Nanobody designs against ferrous iron transport protein A

The target was bacterial ferrous iron transport protein A: MEFGANSPKPLTTFRSGDEIEIVRIPGCGMRKRLADLGITAGACIKVLRSDFSGPVLILVKCVRLAIGRGIASKIICRETSECQLQQQKDENCPA

The starting nanobody, numbered sequentially like the target, was: EVQLQASGGGFVQPGGSLRLSCAASGYTSSINGTGWFRQAPGKEREFVSAINRDSPSRTYYADSVKGRFTISRDNSKNTVYLQMNSLRAEDTATYYCAPILLFYSPGSYIGYDYWGQGTQVTVSS

Predicted complex (target, then binder):
């Protein structure tokens, strides 16, 4: 049942509603550019929508982003219950 | 914060033309460009075209629209246009414009999620 449930896997494999943590972003150039957007290892993300071939929609630091699957497939994540996007929303996420 | 509003959709026969407009308001210096996206009912959102803020601008097109669609920018009006020619039934969709924050290729980009209403394009005989 729990076989590989929390194993790191591409962002594209998660589903709507998943709360996930970024584990790894390969490549120094991509890592730097994504960091400017708040997308770094350890960052908490909520998946808003993930279909088969469209962009993956995510919530990170109160910003809603559409990430094309070419980038999303390279971002390695895992499920986490330790993200607090929902518990701190009245001070941290004004929208 | 930047706000983008898509407009100019309508009904057109196959082979016809339409020009969509994406008007920007607010602070625009933090974005790398503007992209057009579309979504038909029951289908996933797909990239259509993008134009960056360089001078001269660089333009990008999905393979499905190359040669038929032309993206352009009028900086004096803070408006990006999508000229759509030789329209086909498969071009029927709601079209949205959105800021592009990173762009490597049609499948490798990051932008803001779409906000508000898009503009409907219907191609039917």

Every structure and binding outcome here was predicted by computer, and none was measured in an experiment.

1. The first design made the replacement N32K in the binder's CDR1, where the asparagine had no steady contact with the target. The variant was predicted to bind better than the starting nanobody. The lysine had no steady contact either, so the contacts did not explain the gain. This design became the reference, the best so far and the basis for the next replacement.

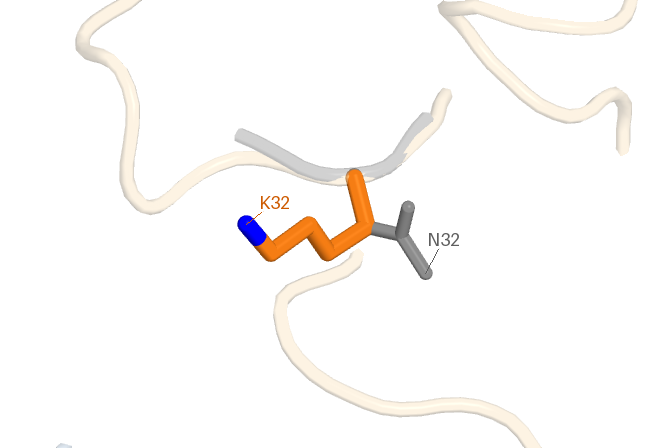
N32K is shown with no target residue near enough to draw, in close-up colours of gray for the old side chain, orange for the new and blue for the target. In every panel, a dashed line is a polar contact in that particular model; only those that persist from model to model count as bonds in the text.

2. Next came Y112L in CDR3, where the tyrosine had rested against V63 and L65 on a strand of the target. The result was a tighter predicted binder than the reference. The leucine only grazed target V63, R64 and L65, while the binder's L102 picked up a contact with target I71. Perhaps a smaller hydrophobic side chain let the loop settle more comfortably. The new reference carried both N32K and Y112L.

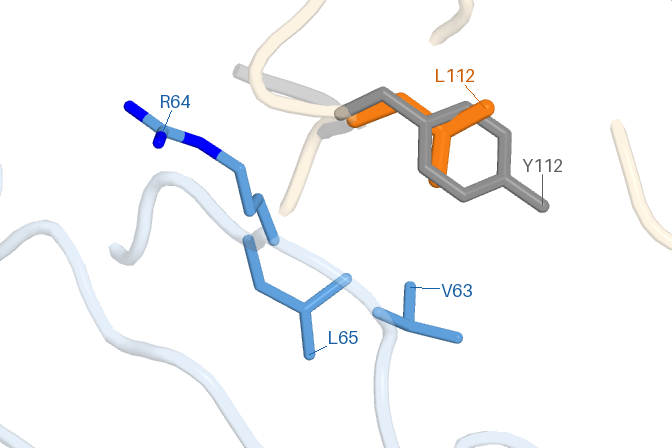
Y112L is shown with target residues V63, R64 and L65.

3. This design combined L102G and G107K in CDR3. The leucine had lain against the target's helical residues R33 and I71, and the glycine had made backbone hydrogen bonds with target R69 and G70. Predicted binding went sharply down. K107 kept those bonds, but G102 had no steady contact. The binder's S108 also lost target G70, and its framework residue E44 lost target F52. Removing a hydrophobic side chain plausibly hurt, though either replacement could have been responsible. Neither was kept.

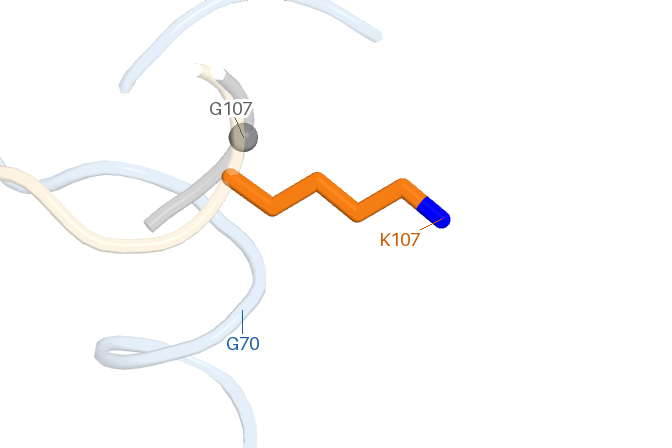
G107K is shown with target residue G70.

4. G107I then changed that glycine alone, again where the binder's backbone had bonded to target R69 and G70. The prediction was a large loss. The isoleucine made no steady contact, and its neighbours shifted: binder Y104 reached target M30 and S108 hydrogen-bonded to the backbone of target I71, while L102 lost target I71 and E44 lost target G54. A side chain branched close to the backbone may have disturbed a loop shape that glycine adopted easily. The reference stood.

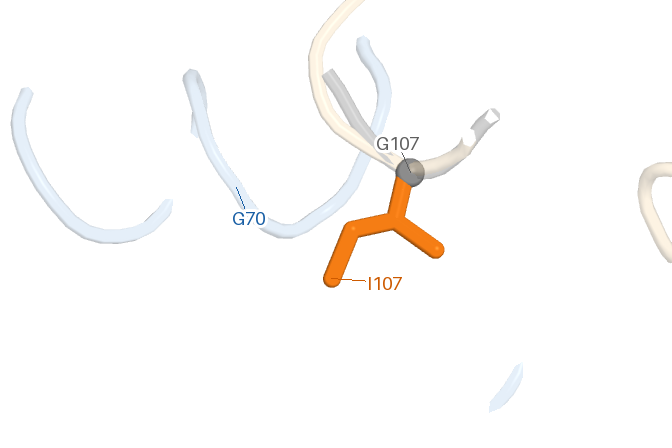
G107I is shown with target residue G70.

5. With L112D, aspartate took the place of the binder leucine that had brushed target V63, R64 and L65. This variant performed far worse than the reference in the prediction. The model could not place it confidently, so there were no new contacts to read. A charge beside the target's valine and leucine was probably costly, even with an arginine nearby. L112 stayed.

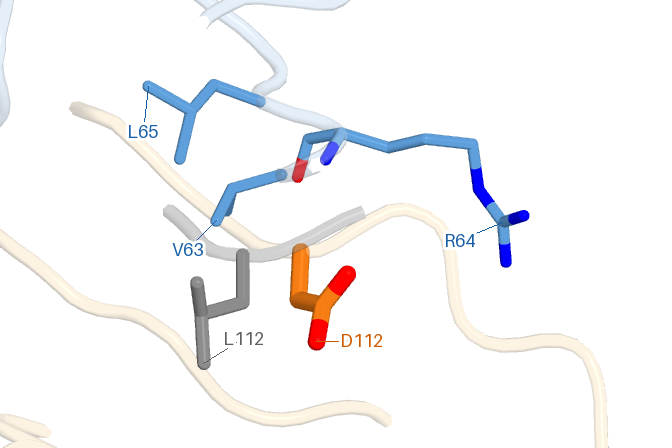
L112D is shown with target residues V63, R64 and L65.

6. Here L102F and Y104F came together in CDR3. The leucine had touched target R33 and I71, and the tyrosine had touched I71. The variant was expected to bind much more weakly. Both phenylalanines preserved those contacts and F104 added target M30, although binder E44 lost target F52. The contacts offered little explanation, and the cost of a ring at 102 could not be separated from that of the missing hydroxyl at 104. Both replacements were dropped.

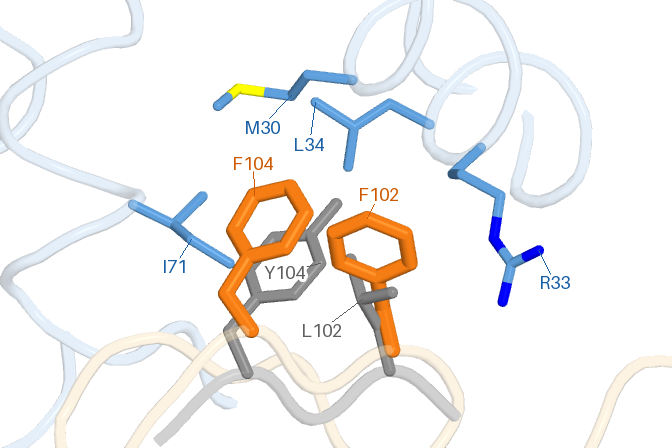
L102F and Y104F are shown with target residues M30, R33, L34 and I71.

7. L102Y was paired with S108T, changing the leucine against target R33 and I71 and a CDR3 serine against target G70 and I71. What emerged was a far looser predicted binder than the reference. Y102 and T108 each retained only I71, while binder Y104 lost I71 and E44 lost target G54. Extra bulk may have crowded the loop against this helix, though neither replacement could be singled out. The reference was unchanged.

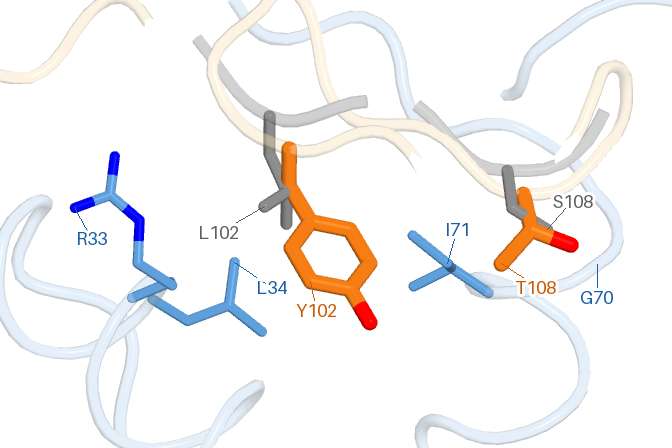
L102Y and S108T are shown with target residues R33, L34, G70 and I71.

8. Y109D replaced a CDR3 tyrosine that had both leaned on target G68 and formed a backbone hydrogen bond with it. The direction of predicted binding was steeply downward. No reliable arrangement of the complex emerged. Aspartate could in principle make the same backbone bond, so the likelier problem was exchanging a broad ring for a short, charged group. Y109 remained.

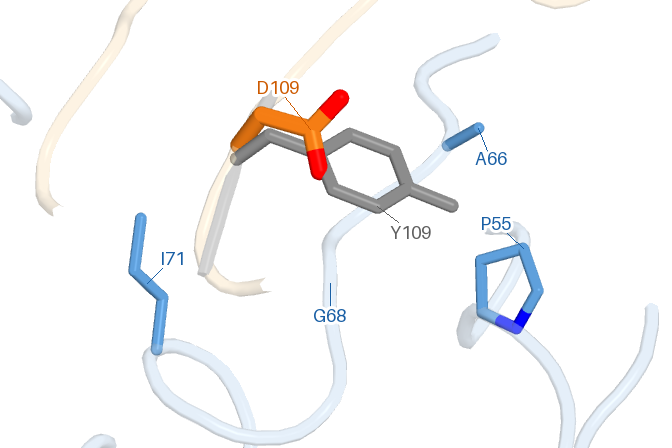
Y109D is shown with target residues P55, A66, G68 and I71.

9. L102V, on its own, shortened the binder side chain that had met target R33 and I71. The computed verdict was essentially no change. The valine held on to R33 but not I71, and binder Y104 gained target M30. Apparently a smaller aliphatic residue sufficed here, and its contact with I71 was dispensable. With no advantage to the valine, the reference kept its leucine.

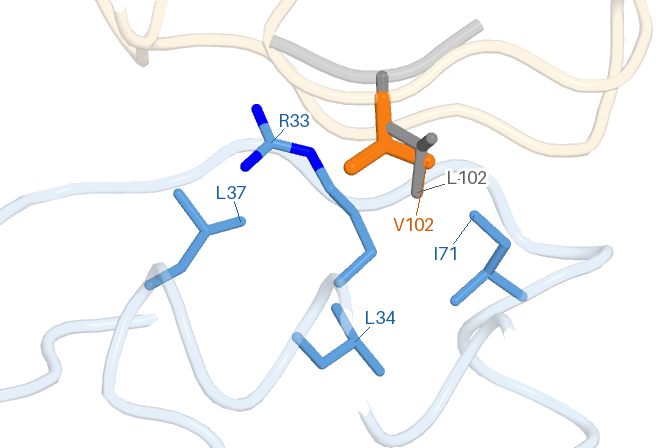
L102V is shown with target residues R33, L34, L37 and I71.

10. This design joined Y109D with L112I. The tyrosine had contacted and hydrogen-bonded to target G68, and the leucine had lightly touched target V63, R64 and L65. In the model, the pair performed far below the reference. The binder again had no dependable position on the target. Since Y109D alone had done the same, we learned little about isoleucine at 112, except that it offered no rescue. Neither was retained.

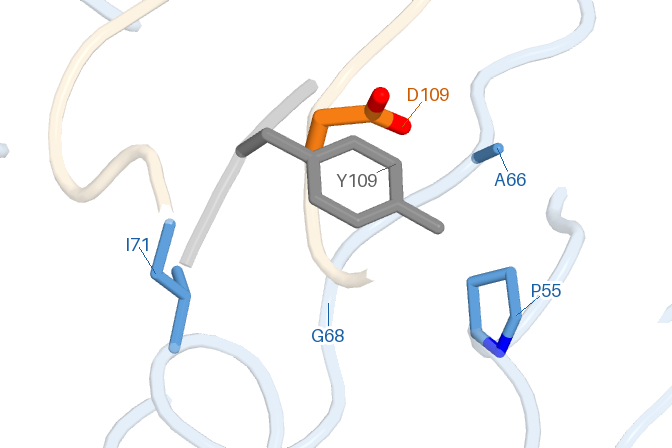
Y109D is shown with target residues P55, A66, G68 and I71.

11. L101Q and S108G were made together in CDR3. The leucine had sat against L37 in a target helix and hydrogen-bonded through its backbone to target R33, while the serine had touched target G70 and I71. The variant was predicted to bind far worse. Its placement was too uncertain to give contacts. A polar amide may have suited L37 poorly, or glycine may have loosened the loop, and this design could not distinguish the two. We stayed with the reference.

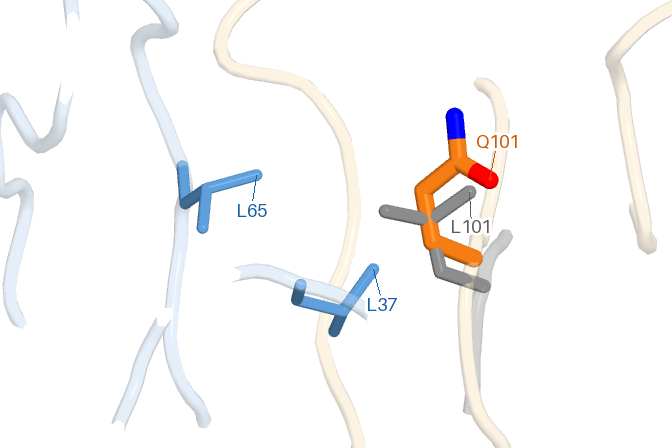
L101Q is shown with target residues L37 and L65.

12. L102I and Y109V changed the binder residues lying against target R33 and I71 and against target G68, respectively. This gave a much looser binder in the prediction. I102 touched target M30, R33, L34 and L37, and binder Y104 gained target M30 and a hydrogen bond to target K74. V109 kept the backbone bond to G68 but no longer packed there. Meanwhile, binder G107 lost its bonds to target R69 and G70, and E44 lost target G54. The added contacts seemed not to repay the lost ring and backbone bonds, although neither replacement was isolated. Both were discarded.

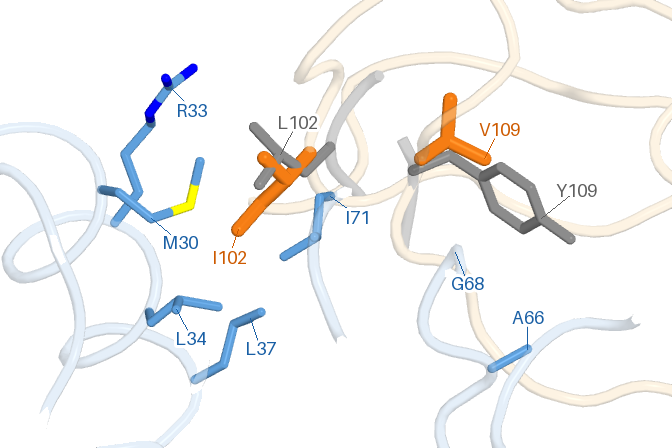
L102I and Y109V are shown with target residues M30, R33, L34, L37, A66, G68 and I71.

13. K32R came with Y104P. The CDR1 lysine had by now been skimming target R33, and the tyrosine had rested on target I71. Computed binding fell steeply. The model found no convincing way to seat the binder. Proline might have bent CDR3 out of shape, or arginine might have been unwelcome near the target's own arginine. The reference held.

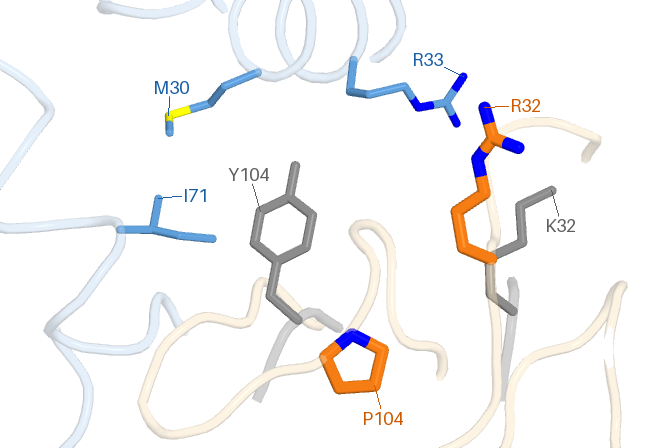
K32R and Y104P are shown with target residues M30, R33 and I71.

14. Y104L was combined with G111A in CDR3. The tyrosine had lain on target I71, and the glycine had paired its backbone with that of A66 in the target's strand. The predicted result was a gain. L104 and A111 preserved both interactions, and binder Y109 now also reached P55 in a target loop. Leucine may have fitted I71 well, and alanine may have steadied the paired backbone, but the credit belonged to the two jointly. Both entered the new reference.

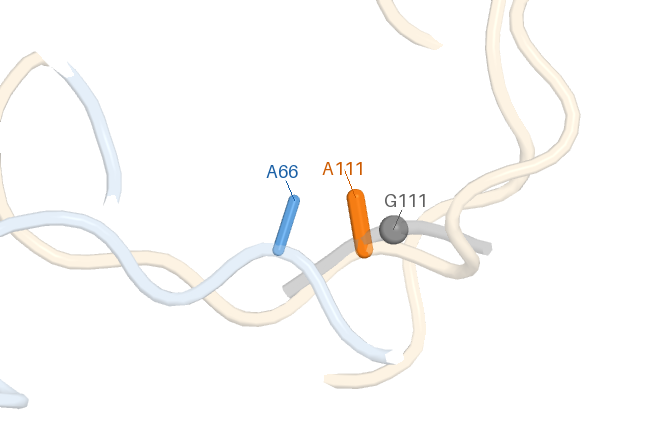
G111A is shown with target residue A66.

15. K32R was then combined with L112P. The lysine had been near the like charge of target R33, and the leucine had just reached target V63, R64 and L65. The variant was predicted to perform far worse than the reference. R32 had no steady contact, P112 grazed target R64, L65 and A66, and binder Y109 lost target P55. Proline probably strained the stretch between binder residues 111 and 113, which both bonded to the target's strand, but the arginine could not be excluded. Neither was carried forward.

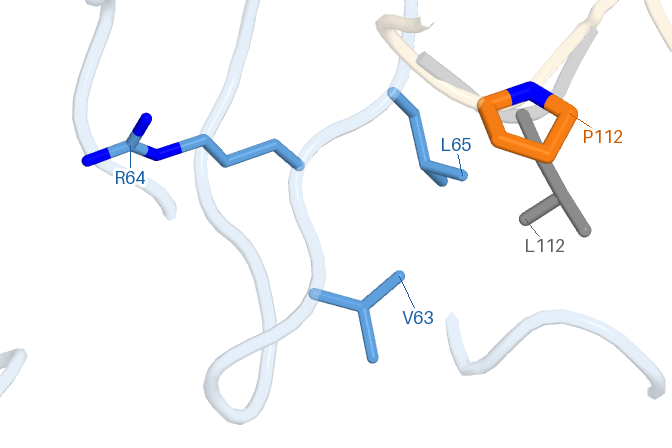
L112P is shown with target residues V63, R64 and L65.

16. D113E lengthened a CDR3 aspartate that had touched target R64 and L65, making both a backbone hydrogen bond and a salt bridge with R64. Predicted binding was about equal to that of the reference. The glutamate kept the backbone bond and the packing on R64, but lost the salt bridge and L65. This suggested that the salt bridge was not essential. The reference kept D113.

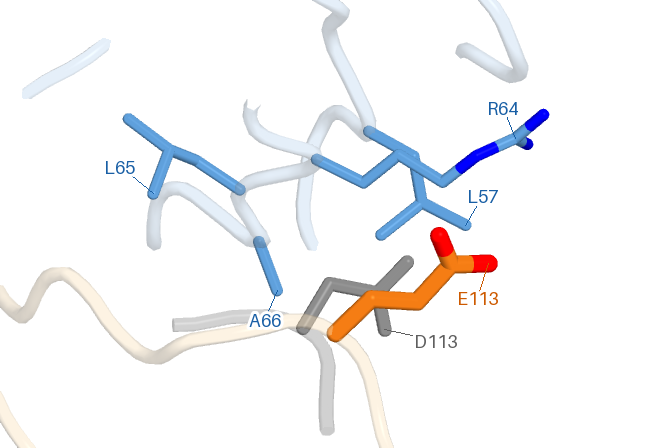
D113E is shown with target residues L57, R64, L65 and A66.

The best overall was design 14, carrying N32K, Y104L, G111A and Y112L. It was predicted to bind far better than the start, with moderate confidence in the modelled interface.

Its sequence was: EVQLQASGGGFVQPGGSLRLSCAASGYTSSIKGTGWFRQAPGKEREFVSAINRDSPSRTYYADSVKGRFTISRDNSKNTVYLQMNSLRAEDTATYYCAPILLFLSPGSYIALDYWGQGTQVTVSS

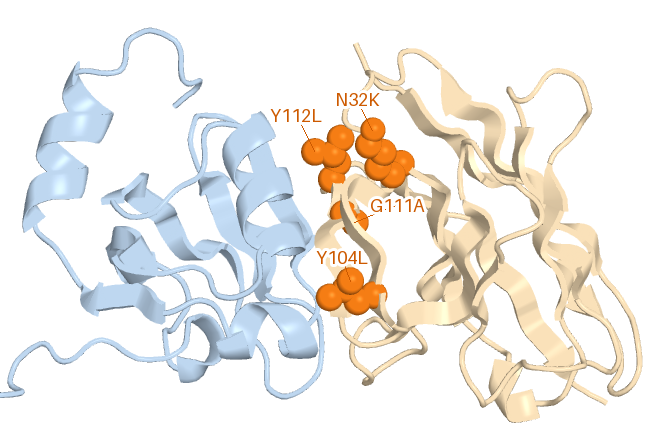
The whole final complex is shown with the target in pale blue, the binder in pale orange and the side chains that differ from the start as orange spheres.

So what did this target want? The predictions favored a CDR3 that laid its backbone along the target, with binder G107 bonded to target R69 and G70, Y109 to G68, A111 to A66 and D113 to R64. That arrangement went with glycine at 107, a small residue at 111 and the tyrosine ring at 109, while aspartate and glutamate served about equally at 113. From the framework, binder E44 met the target's loop from D51 to G54, and W115 met target A66.

Around that backbone, the predictions favored aliphatic side chains on the binder: L101 against target L37, leucine or valine at 102 against R33, L104 against I71, and leucine rather than tyrosine at 112. Binder I110, never varied, lay against target L65, I67 and I71, and S108 stayed beside G70 and I71. Lysine was preferred to asparagine at binder position 32, for no evident reason.

The clearest things to avoid in the binder were isoleucine at 107 and aspartate at 109 or 112. Prolines at 104 or 112, and glycine or aromatic rings at 102, also accompanied large predicted losses, though only in combination with other replacements.